# Designing a minibinder for the Helicobacter ATP synthase epsilon chain

The target is the ATP synthase epsilon chain from Helicobacter.

Target sequence: MALLKISVVVPEGEVYTGEVKSVVLPGVEGEFGVLYGHSNMITLLQAGVIEIETENQKEHIAINWGYAEVTNERVDILADGAVFIKKESDDRDDAISRAKKLLEDASSDRLAVSSVLAKIESL

Starting binder: GVSEEEYQAALKVLMSRLREALYLRRKGKISKEEYKEIISGLKEIADKPKDDPDLVKELIKNN

This is the structural model for those sequences.
Amino acid sequence: MALLKISVVVPEGEVYTGEVKSVVLPGVEGEFGVLYGHSNMITLLQAGVIEIETENQKEHIAINWGYAEVTNERVDILADGAVFIKKESDDRDDAISRAKKLLEDASSDRLAVSSVLAKIESL
Amino acid sequence: GVSEEEYQAALKVLMSRLREALYLRRKGKISKEEYKEIISGLKEIADKPKDDPDLVKELIKNN
């Protein structure tokens, strides 16, 4: 299986870079998945969570808003803010708190934010 | 309304402007306040409905 290259960049630098099996993006028209070979597109991302599947793990990156450029072999994400929530890390609780605040500050749509916050809390 | 091709072209311009703002802020070439103004403007445009003709008109005016 060919791996998809992904980068997530914010003003402070790269939040994530790697090669992954799949990415689920929080598009403004709904979540959608990307695998190697996806058609080219640029899309807006809304407040939500990027889900990436690496070798045997799922990892999560909260974003407030941004853009994704998708090509056959890579996904480049530019966002105003993002938080990487690594599954096995000493700072996971702190990362979850920062992600929740980022998402709460990002959207006036209380219903959409509530759904995403529940997803974050279930991690 | 706005065709799919026009929408994709508008998104490409908005993403390019965001890329530039991120680069300038990271290099310290614009202040936090200048960055926030640029980002606020980009978000206001990005929040417009997909079929809003003003979305394309704003991007034509950029240059």

All structures and binding outcomes here are computed predictions, not measurements.

## Met15Lys and Leu18Gln

How would Met15Lys and Leu18Gln, in the binder's first helix, change its engagement with the target? They strengthen predicted engagement.

Met15 rests against the target's Tyr67, Ala68, Glu69 and Leu78. Lys15 covers similar ground, reaches target Ile42, and adds salt bridges to Glu69 and Asp76. At binder position 18, glutamine keeps leucine's contact with target Leu78 but loses Tyr67. Lysine's greasy stem and charged tip plausibly suit a hydrophobic patch edged with acids, though neither swap is tested alone. This mutant becomes the running best.

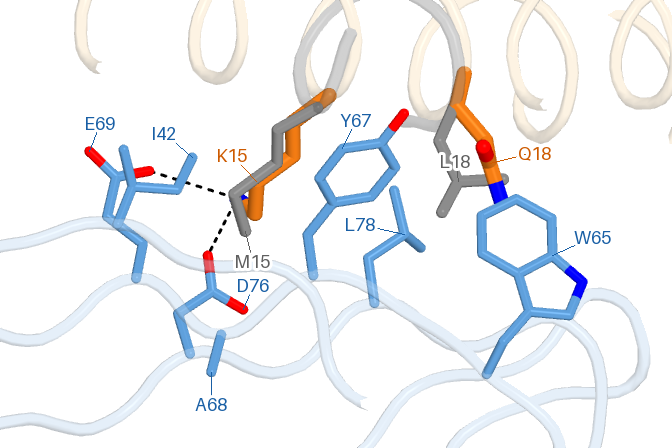
Met15Lys and Leu18Gln, with old side chains gray and new ones orange, beside target Ile42, Trp65, Tyr67, Glu69, Asp76 and Leu78 in blue. Here and below, any dashes link polar atoms that lie close in one sampled model; the text follows the consensus of the predictions, so the two can differ.

## Arg19Tyr and Lys50Arg

Would Arg19Tyr and Lys50Arg make the running best worse at binding or better? Worse, the prediction says.

In the first helix, Tyr19 trades arginine's salt bridge with target Asp76 for contact with Leu78, and binder Lys15 also loses Asp76. Arg50, in a binder loop, turns a glancing contact with target Glu29 into a salt bridge, which apparently cannot compensate. Neither swap is kept.

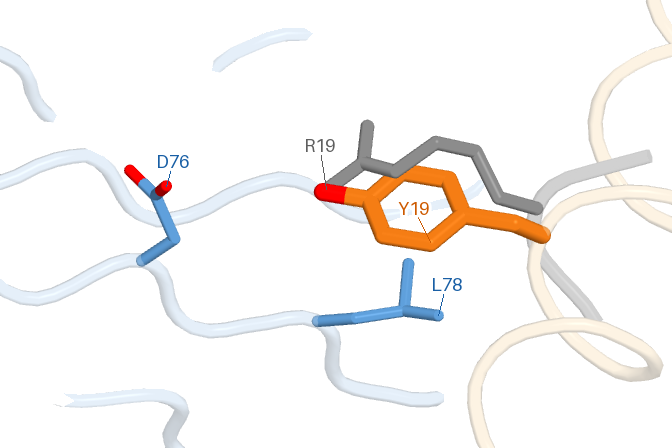
Arg19Tyr beside target Asp76 and Leu78.

## Leu11His and Asp47Ser

Good or bad for binding: Leu11His with Asp47Ser? Very bad, as modelled.

Leu11, in the first helix, nestles against target Ile42, Thr43 and Leu44. Histidine leaves them to hydrogen-bond with Tyr67, and the binder's salt bridges to target Asp76 disappear. In the second helix, Ser47 loses aspartate's faint touch on target Leu44. A polar ring may be a poor fit for leucine's largely hydrophobic seat. The running best stands.

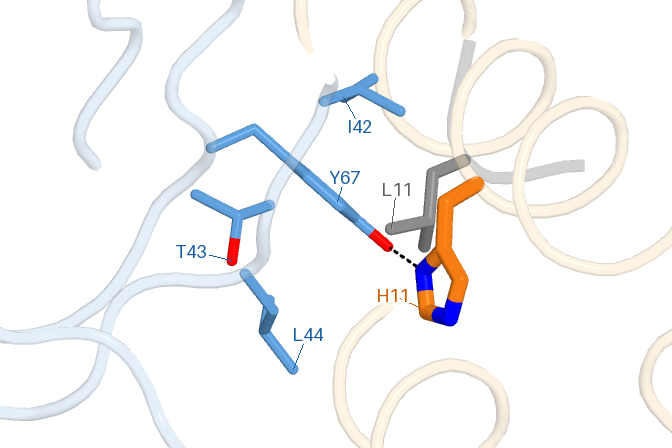
Leu11His beside target Ile42, Thr43, Leu44 and Tyr67.

## Glu37Lys and Pro49Ala

What would Glu37Lys and Pro49Ala do to engagement? They are predicted to strengthen it.

Neither second-helix position has a steady contact with the target before or after, so contacts do not explain the gain. Alanine generally suits a helix better than proline, but its role here is a guess. Both swaps join the running best.

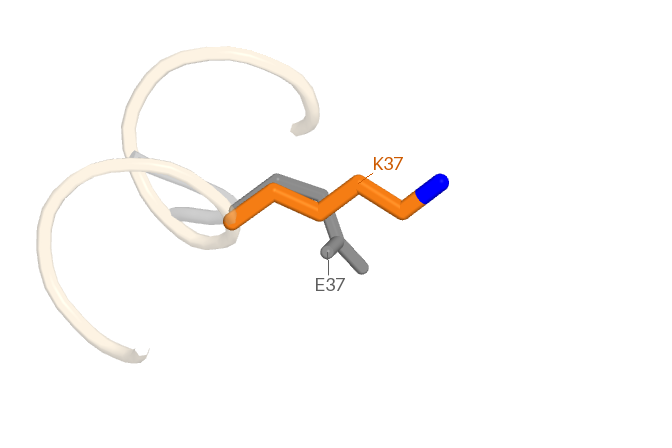
Glu37Lys, with no target residue near enough to draw.

## Tyr7Val and Leu11Thr

Would the binder fare worse or better with Tyr7Val and Leu11Thr? Far worse, by prediction.

In the running best's first helix, Tyr7 grazes target Leu44, while Leu11 lies against Ile42, Thr43 and Leu44. The mutant cannot be placed reliably on the target, so its contacts are unknown. Shorter, beta-branched side chains might weaken both the fit and the helix. Both swaps are dropped.

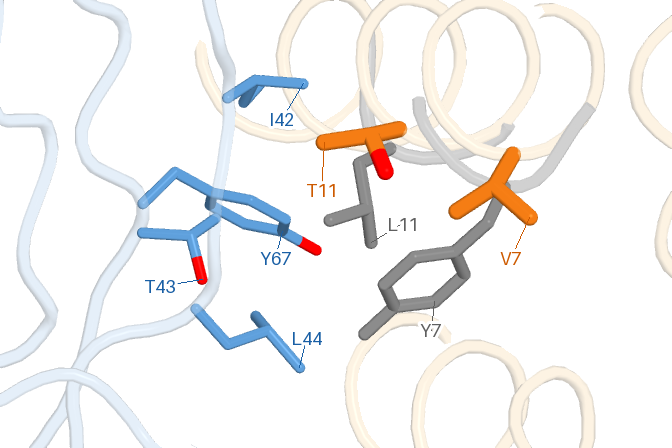
Leu11Thr and Tyr7Val, laid onto the earlier design's pose, beside target Ile42, Thr43, Leu44 and Tyr67.

## Lys15Val and Arg26Trp

Are Lys15Val and Arg26Trp good or bad for binding? Bad, in the prediction.

Val15 still touches target Tyr67 and Glu69 but cannot form lysine's salt bridges. Farther along the first helix, Arg26 hydrogen-bonds to the backbone of target Val10 and Pro11; tryptophan keeps the Pro11 bond and leans on Val9 and Pro11. Binder Arg25 also loses its bridge to target Glu12. Lost charge pairing is a likely cost, and the mutant is set aside.

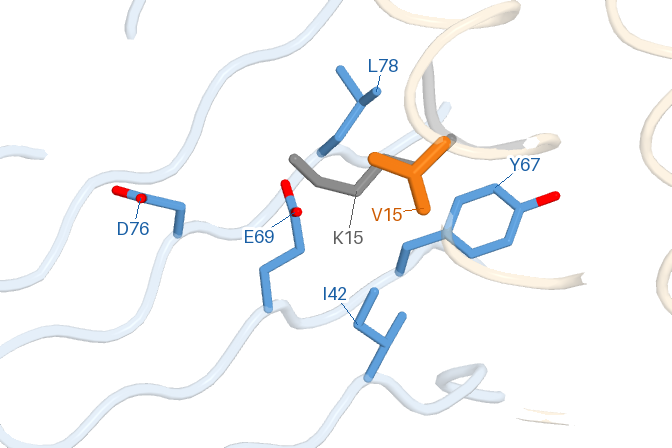
Lys15Val beside target Ile42, Tyr67, Glu69, Asp76 and Leu78.

## Gln8Ile and Arg26Ser

How would engagement respond to Gln8Ile and Arg26Ser? It is predicted to weaken greatly.

Early in the first helix, Ile8 still touches target Ile42 but lacks glutamine's hydrogen bond to its backbone. Ser26 loses arginine's bonds to target Val10 and Pro11 and finds no steady partner. Such backbone bonds may pin down the ends of the helix. The running best is unchanged.

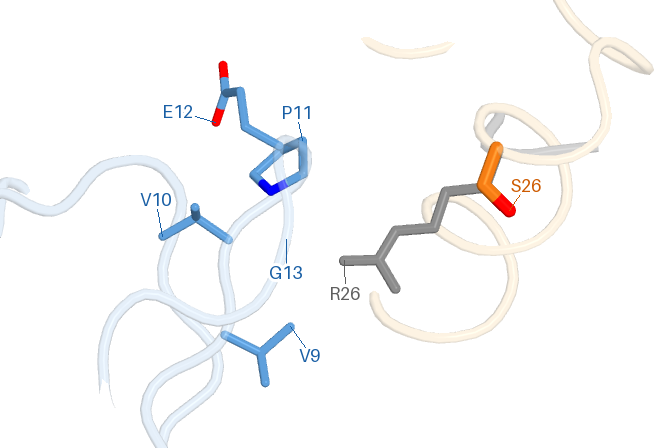
Arg26Ser beside the target stretch from Val9 to Gly13.

## Val13Ile and Ile39Val

Hypothetically, would Val13Ile and Ile39Val make binding worse or better? Better, as computed.

Position 13, in the first helix, has no lasting target contact with either side chain. Position 39, in the second, sits against target Trp65 both before and after. The contacts offer no explanation for the gain. Both swaps are carried into the running best.

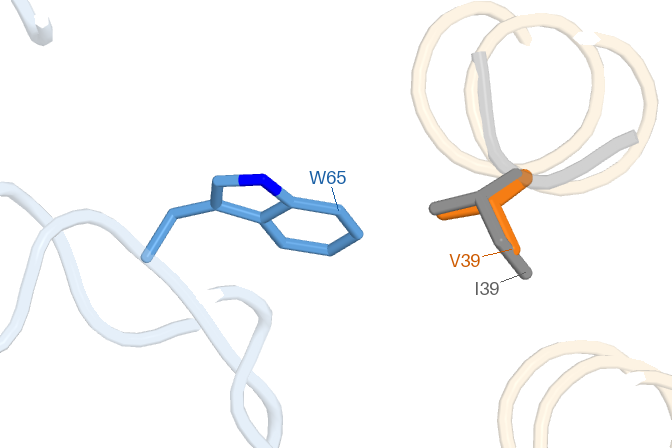
Ile39Val beside target Trp65.

## Lys15Tyr and Arg26Ile

Good or bad for binding: Lys15Tyr with Arg26Ile? Bad, by prediction.

Tyr15 keeps lysine's neighbours, but a hydrogen bond to target Glu69 replaces the salt bridges to Glu69 and Asp76. Ile26 touches target Pro11 without arginine's backbone bonds. Covering similar surface seems insufficient when these polar links go. Neither swap stays.

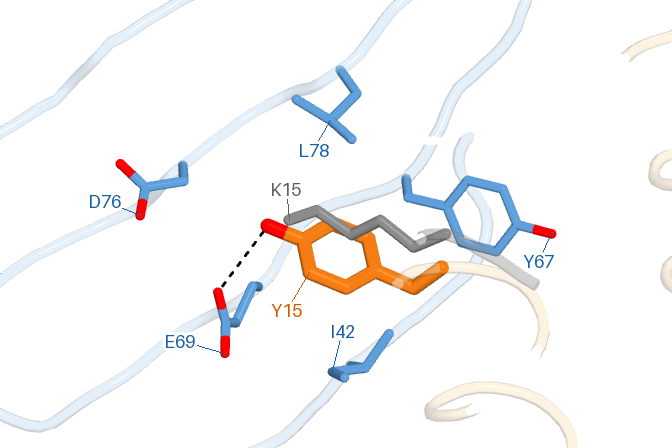
Lys15Tyr beside target Ile42, Tyr67, Glu69, Asp76 and Leu78.

## Arg19Trp and Arg26Met

How would Arg19Trp and Arg26Met alter engagement? They sharply weaken it in the model.

Trp19 gives up the bridge to target Asp76 and meets Leu44 and Trp65, suggesting a shifted pose. Met26 exchanges backbone hydrogen bonds for nonpolar contact with target Val9, Val10, Pro11 and Leu78. Binder Lys15 loses its Asp76 bridge too. The arginines may help hold the helix in register, and the running best retains them.

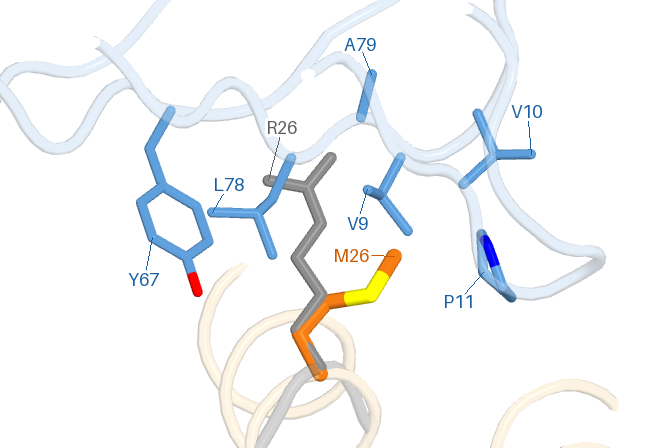
Arg26Met, with the old binder laid onto the new pose, beside target Val9, Val10, Pro11, Tyr67, Leu78 and Ala79.

## Arg19Pro and Arg25Lys

Would Arg19Pro and Arg25Lys leave binding worse or better? Much worse, the prediction says.

Arg19 and Arg25, in the first helix, pair with target Asp76 and Glu12 respectively. The mutant has no trustworthy bound arrangement to compare. Lysine preserves the charge at position 25, whereas proline removes it at 19 and could kink the helix, though their effects are not separated. Both are discarded.

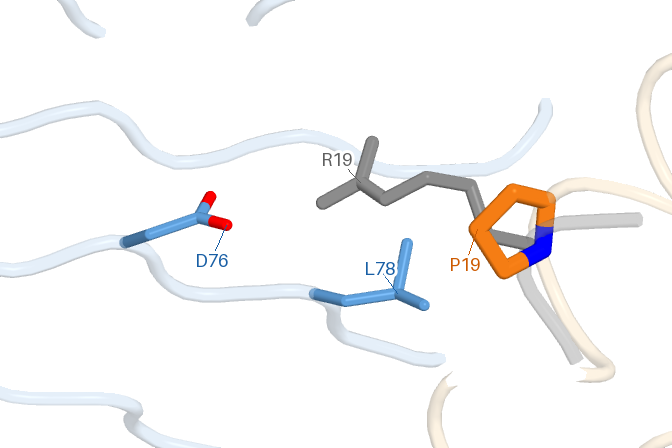
Arg19Pro, laid onto the earlier design's pose, beside target Asp76 and Leu78.

## Leu11Phe and Tyr35Phe

Is Leu11Phe with Tyr35Phe good or bad for binding? Very bad, as computed.

Leu11 fits against target Ile42, Thr43 and Leu44, and the second helix's Tyr35 rests on target Pro11. Where the mutant sits is uncertain. Phenylalanine may be the wrong shape for position 11, but losing Tyr35's hydroxyl could also matter. The running best holds.

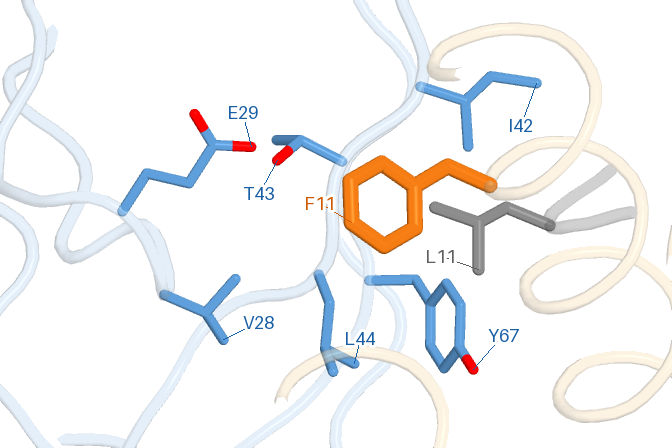
Leu11Phe beside target Val28, Glu29, Ile42, Thr43, Leu44 and Tyr67.

## Lys15Leu and Gln18Leu

What happens to engagement with Lys15Leu and Gln18Leu? It is expected to weaken greatly.

Leu15 touches the same hydrophobic target residues as lysine but cannot bridge to Glu69 or Asp76. Leu18, the starting residue, regains target Tyr67 alongside Leu78. New salt bridges form elsewhere, while binder Arg25 loses target Glu12. The result suggests that this patch rewards polar tips over purely greasy side chains. The mutant is dropped.

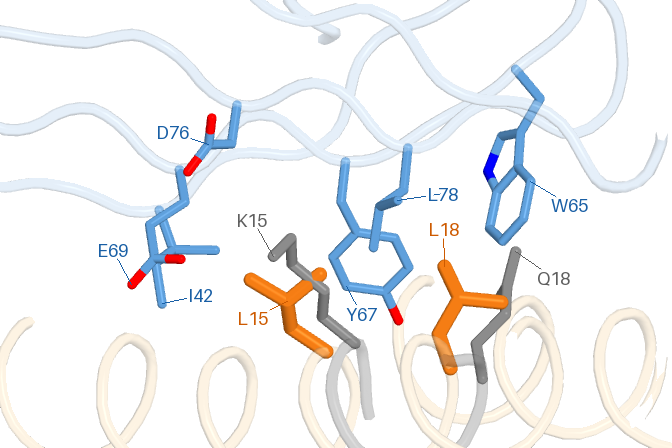
Lys15Leu and Gln18Leu beside target Ile42, Trp65, Tyr67, Glu69, Asp76 and Leu78.

## Tyr7Phe and Leu11Ala

Would Tyr7Phe and Leu11Ala make a worse binder or a better one? A far worse one, by prediction.

Phe7 settles against target Leu44, which tyrosine only brushes. Ala11 retains target Ile42 but loses leucine's contacts with Thr43 and Leu44. Alanine probably leaves a gap that the nearby ring cannot make up for. Neither swap is adopted.

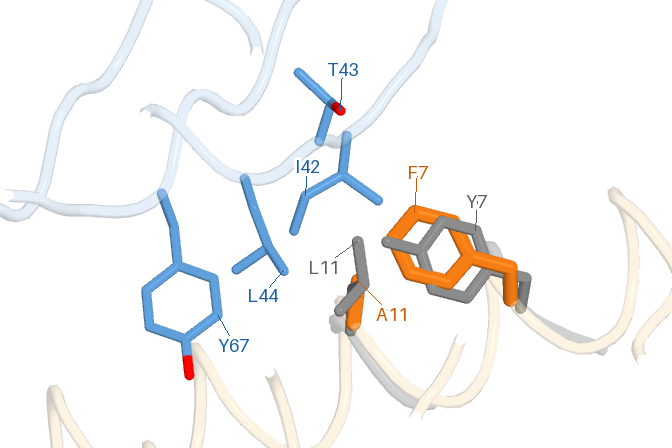
Leu11Ala and Tyr7Phe beside target Ile42, Thr43, Leu44 and Tyr67.

## Gln8Tyr and Leu22Trp

Good or bad for binding: Gln8Tyr with Leu22Trp? Bad, as modelled.

Tyr8 lies against target Met41 and Ile42 but loses glutamine's backbone hydrogen bond. Trp22, also in the first helix, extends leucine's contact with target Pro11 to Val10, while binder Arg26 loses its bond to that valine. The added bulk seems not to repay the lost hydrogen bonds. The running best remains.

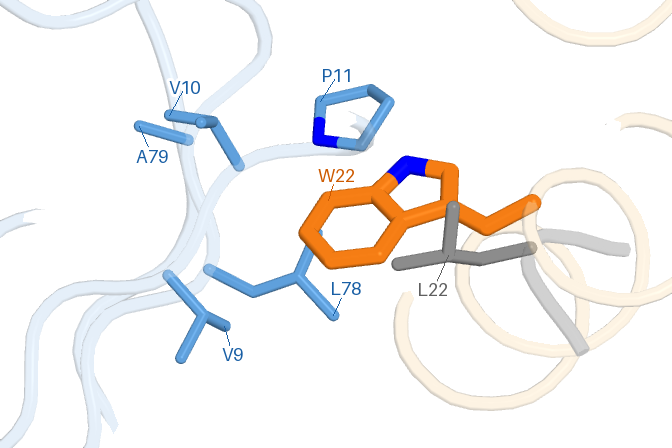
Leu22Trp beside target Val9, Val10, Pro11, Leu78 and Ala79.

## Leu22Phe and Arg26Tyr

How would Leu22Phe and Arg26Tyr affect engagement? They weaken predicted engagement.

Phe22 spreads beyond target Pro11 to Val9, Val10 and Leu78. Tyr26 touches target Glu12 but gives up arginine's bonds to the Val10 and Pro11 backbone. That loss could mask any benefit from phenylalanine. Both swaps are left behind.

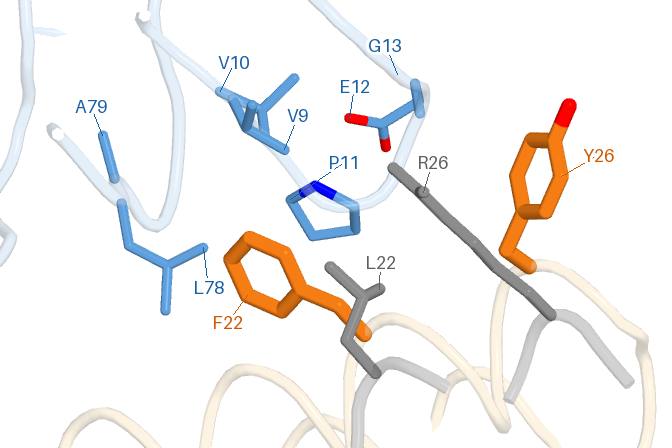
Leu22Phe and Arg26Tyr beside target Val9 through Gly13, Leu78 and Ala79.

## Lys15Arg and Arg26Tyr

Would binding be worse or better with Lys15Arg and Arg26Tyr? Far worse, in the prediction.

Arg15 keeps lysine's bridge to target Glu69 but misses Asp76. Tyr26 loses the backbone bonds and has no stable contact. The bridges from binder Arg19 to target Asp76 and from binder Arg25 to target Glu12 also vanish. Shape may matter as well as charge at position 15. The running best is kept.

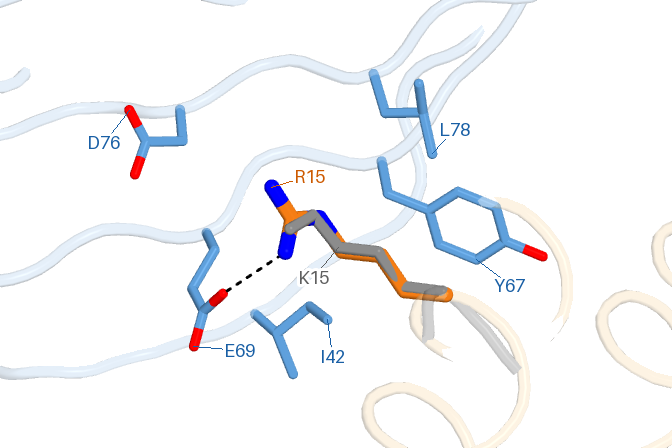
Lys15Arg beside target Ile42, Tyr67, Glu69, Asp76 and Leu78.

## Lys15Tyr and Lys43Phe

Are Lys15Tyr and Lys43Phe good or bad for binding? Very bad, as computed.

Tyr15 again replaces salt bridges with a hydrogen bond to target Glu69. In the second helix, Phe43 broadens lysine's contact with target Trp65 to include Leu44, Gly66 and Tyr67. Meanwhile binder Leu11 loses target Thr43, and binder Leu14 loses target Tyr67. The new rings may unsettle the first helix's fit, and neither is kept.

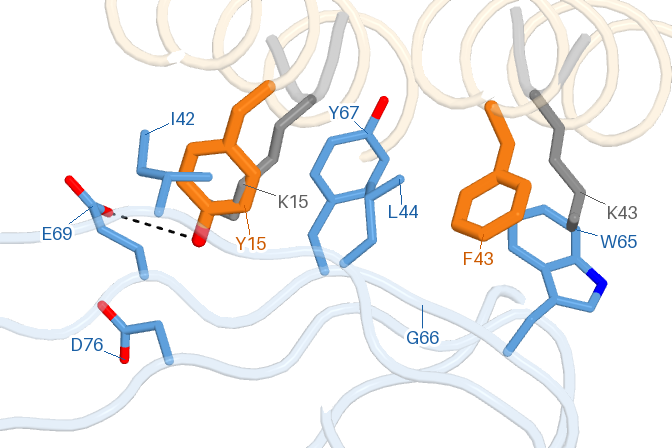
Lys15Tyr and Lys43Phe beside target Ile42, Leu44, Trp65, Gly66, Tyr67, Glu69 and Asp76.

## What this target wants from a binder

The best design overall carries Val13Ile, Met15Lys, Leu18Gln, Glu37Lys, Ile39Val and Pro49Ala. It is predicted to bind far better than the start, with a confidently modelled interface.

Final binder: GVSEEEYQAALKILKSRQREALYLRRKGKISKEEYKKIVSGLKEIADKAKDDPDLVKELIKNN

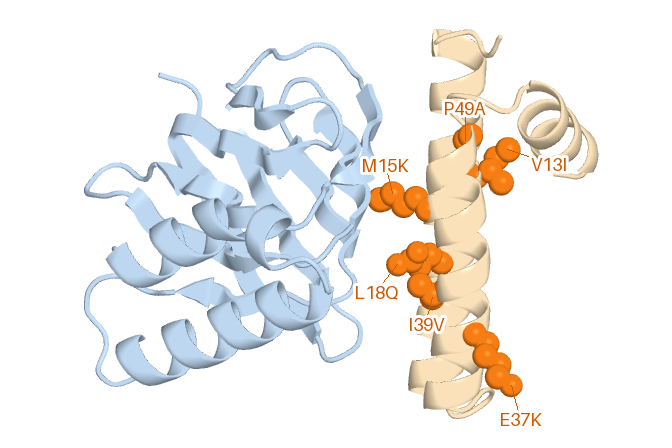
The final complex, with the target pale blue, the binder pale orange and side chains that differ from the start as orange spheres.

The predictions favor a first helix that combines a close hydrophobic fit with well-placed polar groups. Because swaps come in pairs, each position's preference is an inference. Leucine is favored at binder position 11, against target Ile42, Thr43 and Leu44. So is lysine at 15, crossing target Tyr67 and Leu78 to reach Glu69 and Asp76, with binder Gln18 alongside. Binder Arg19 and Arg25 supply positive charge to target Asp76 and Glu12, while binder Gln8 and Arg26 hydrogen-bond to the target's backbone.

Supporting contacts run from binder Leu14 to target Tyr67, from binder Leu22 and Tyr35 to target Pro11, and from binder Val39 and Lys43 to target Trp65. Conservative swaps and those outside the interface can also improve predicted binding.

The predictions disfavor mutants with small, polar or aromatic replacements for Leu11, or with proline inside the first helix. They also repeatedly disfavor giving up the salt bridges and hydrogen bonds of binder positions 8, 15, 19 and 26 for more hydrophobic contact.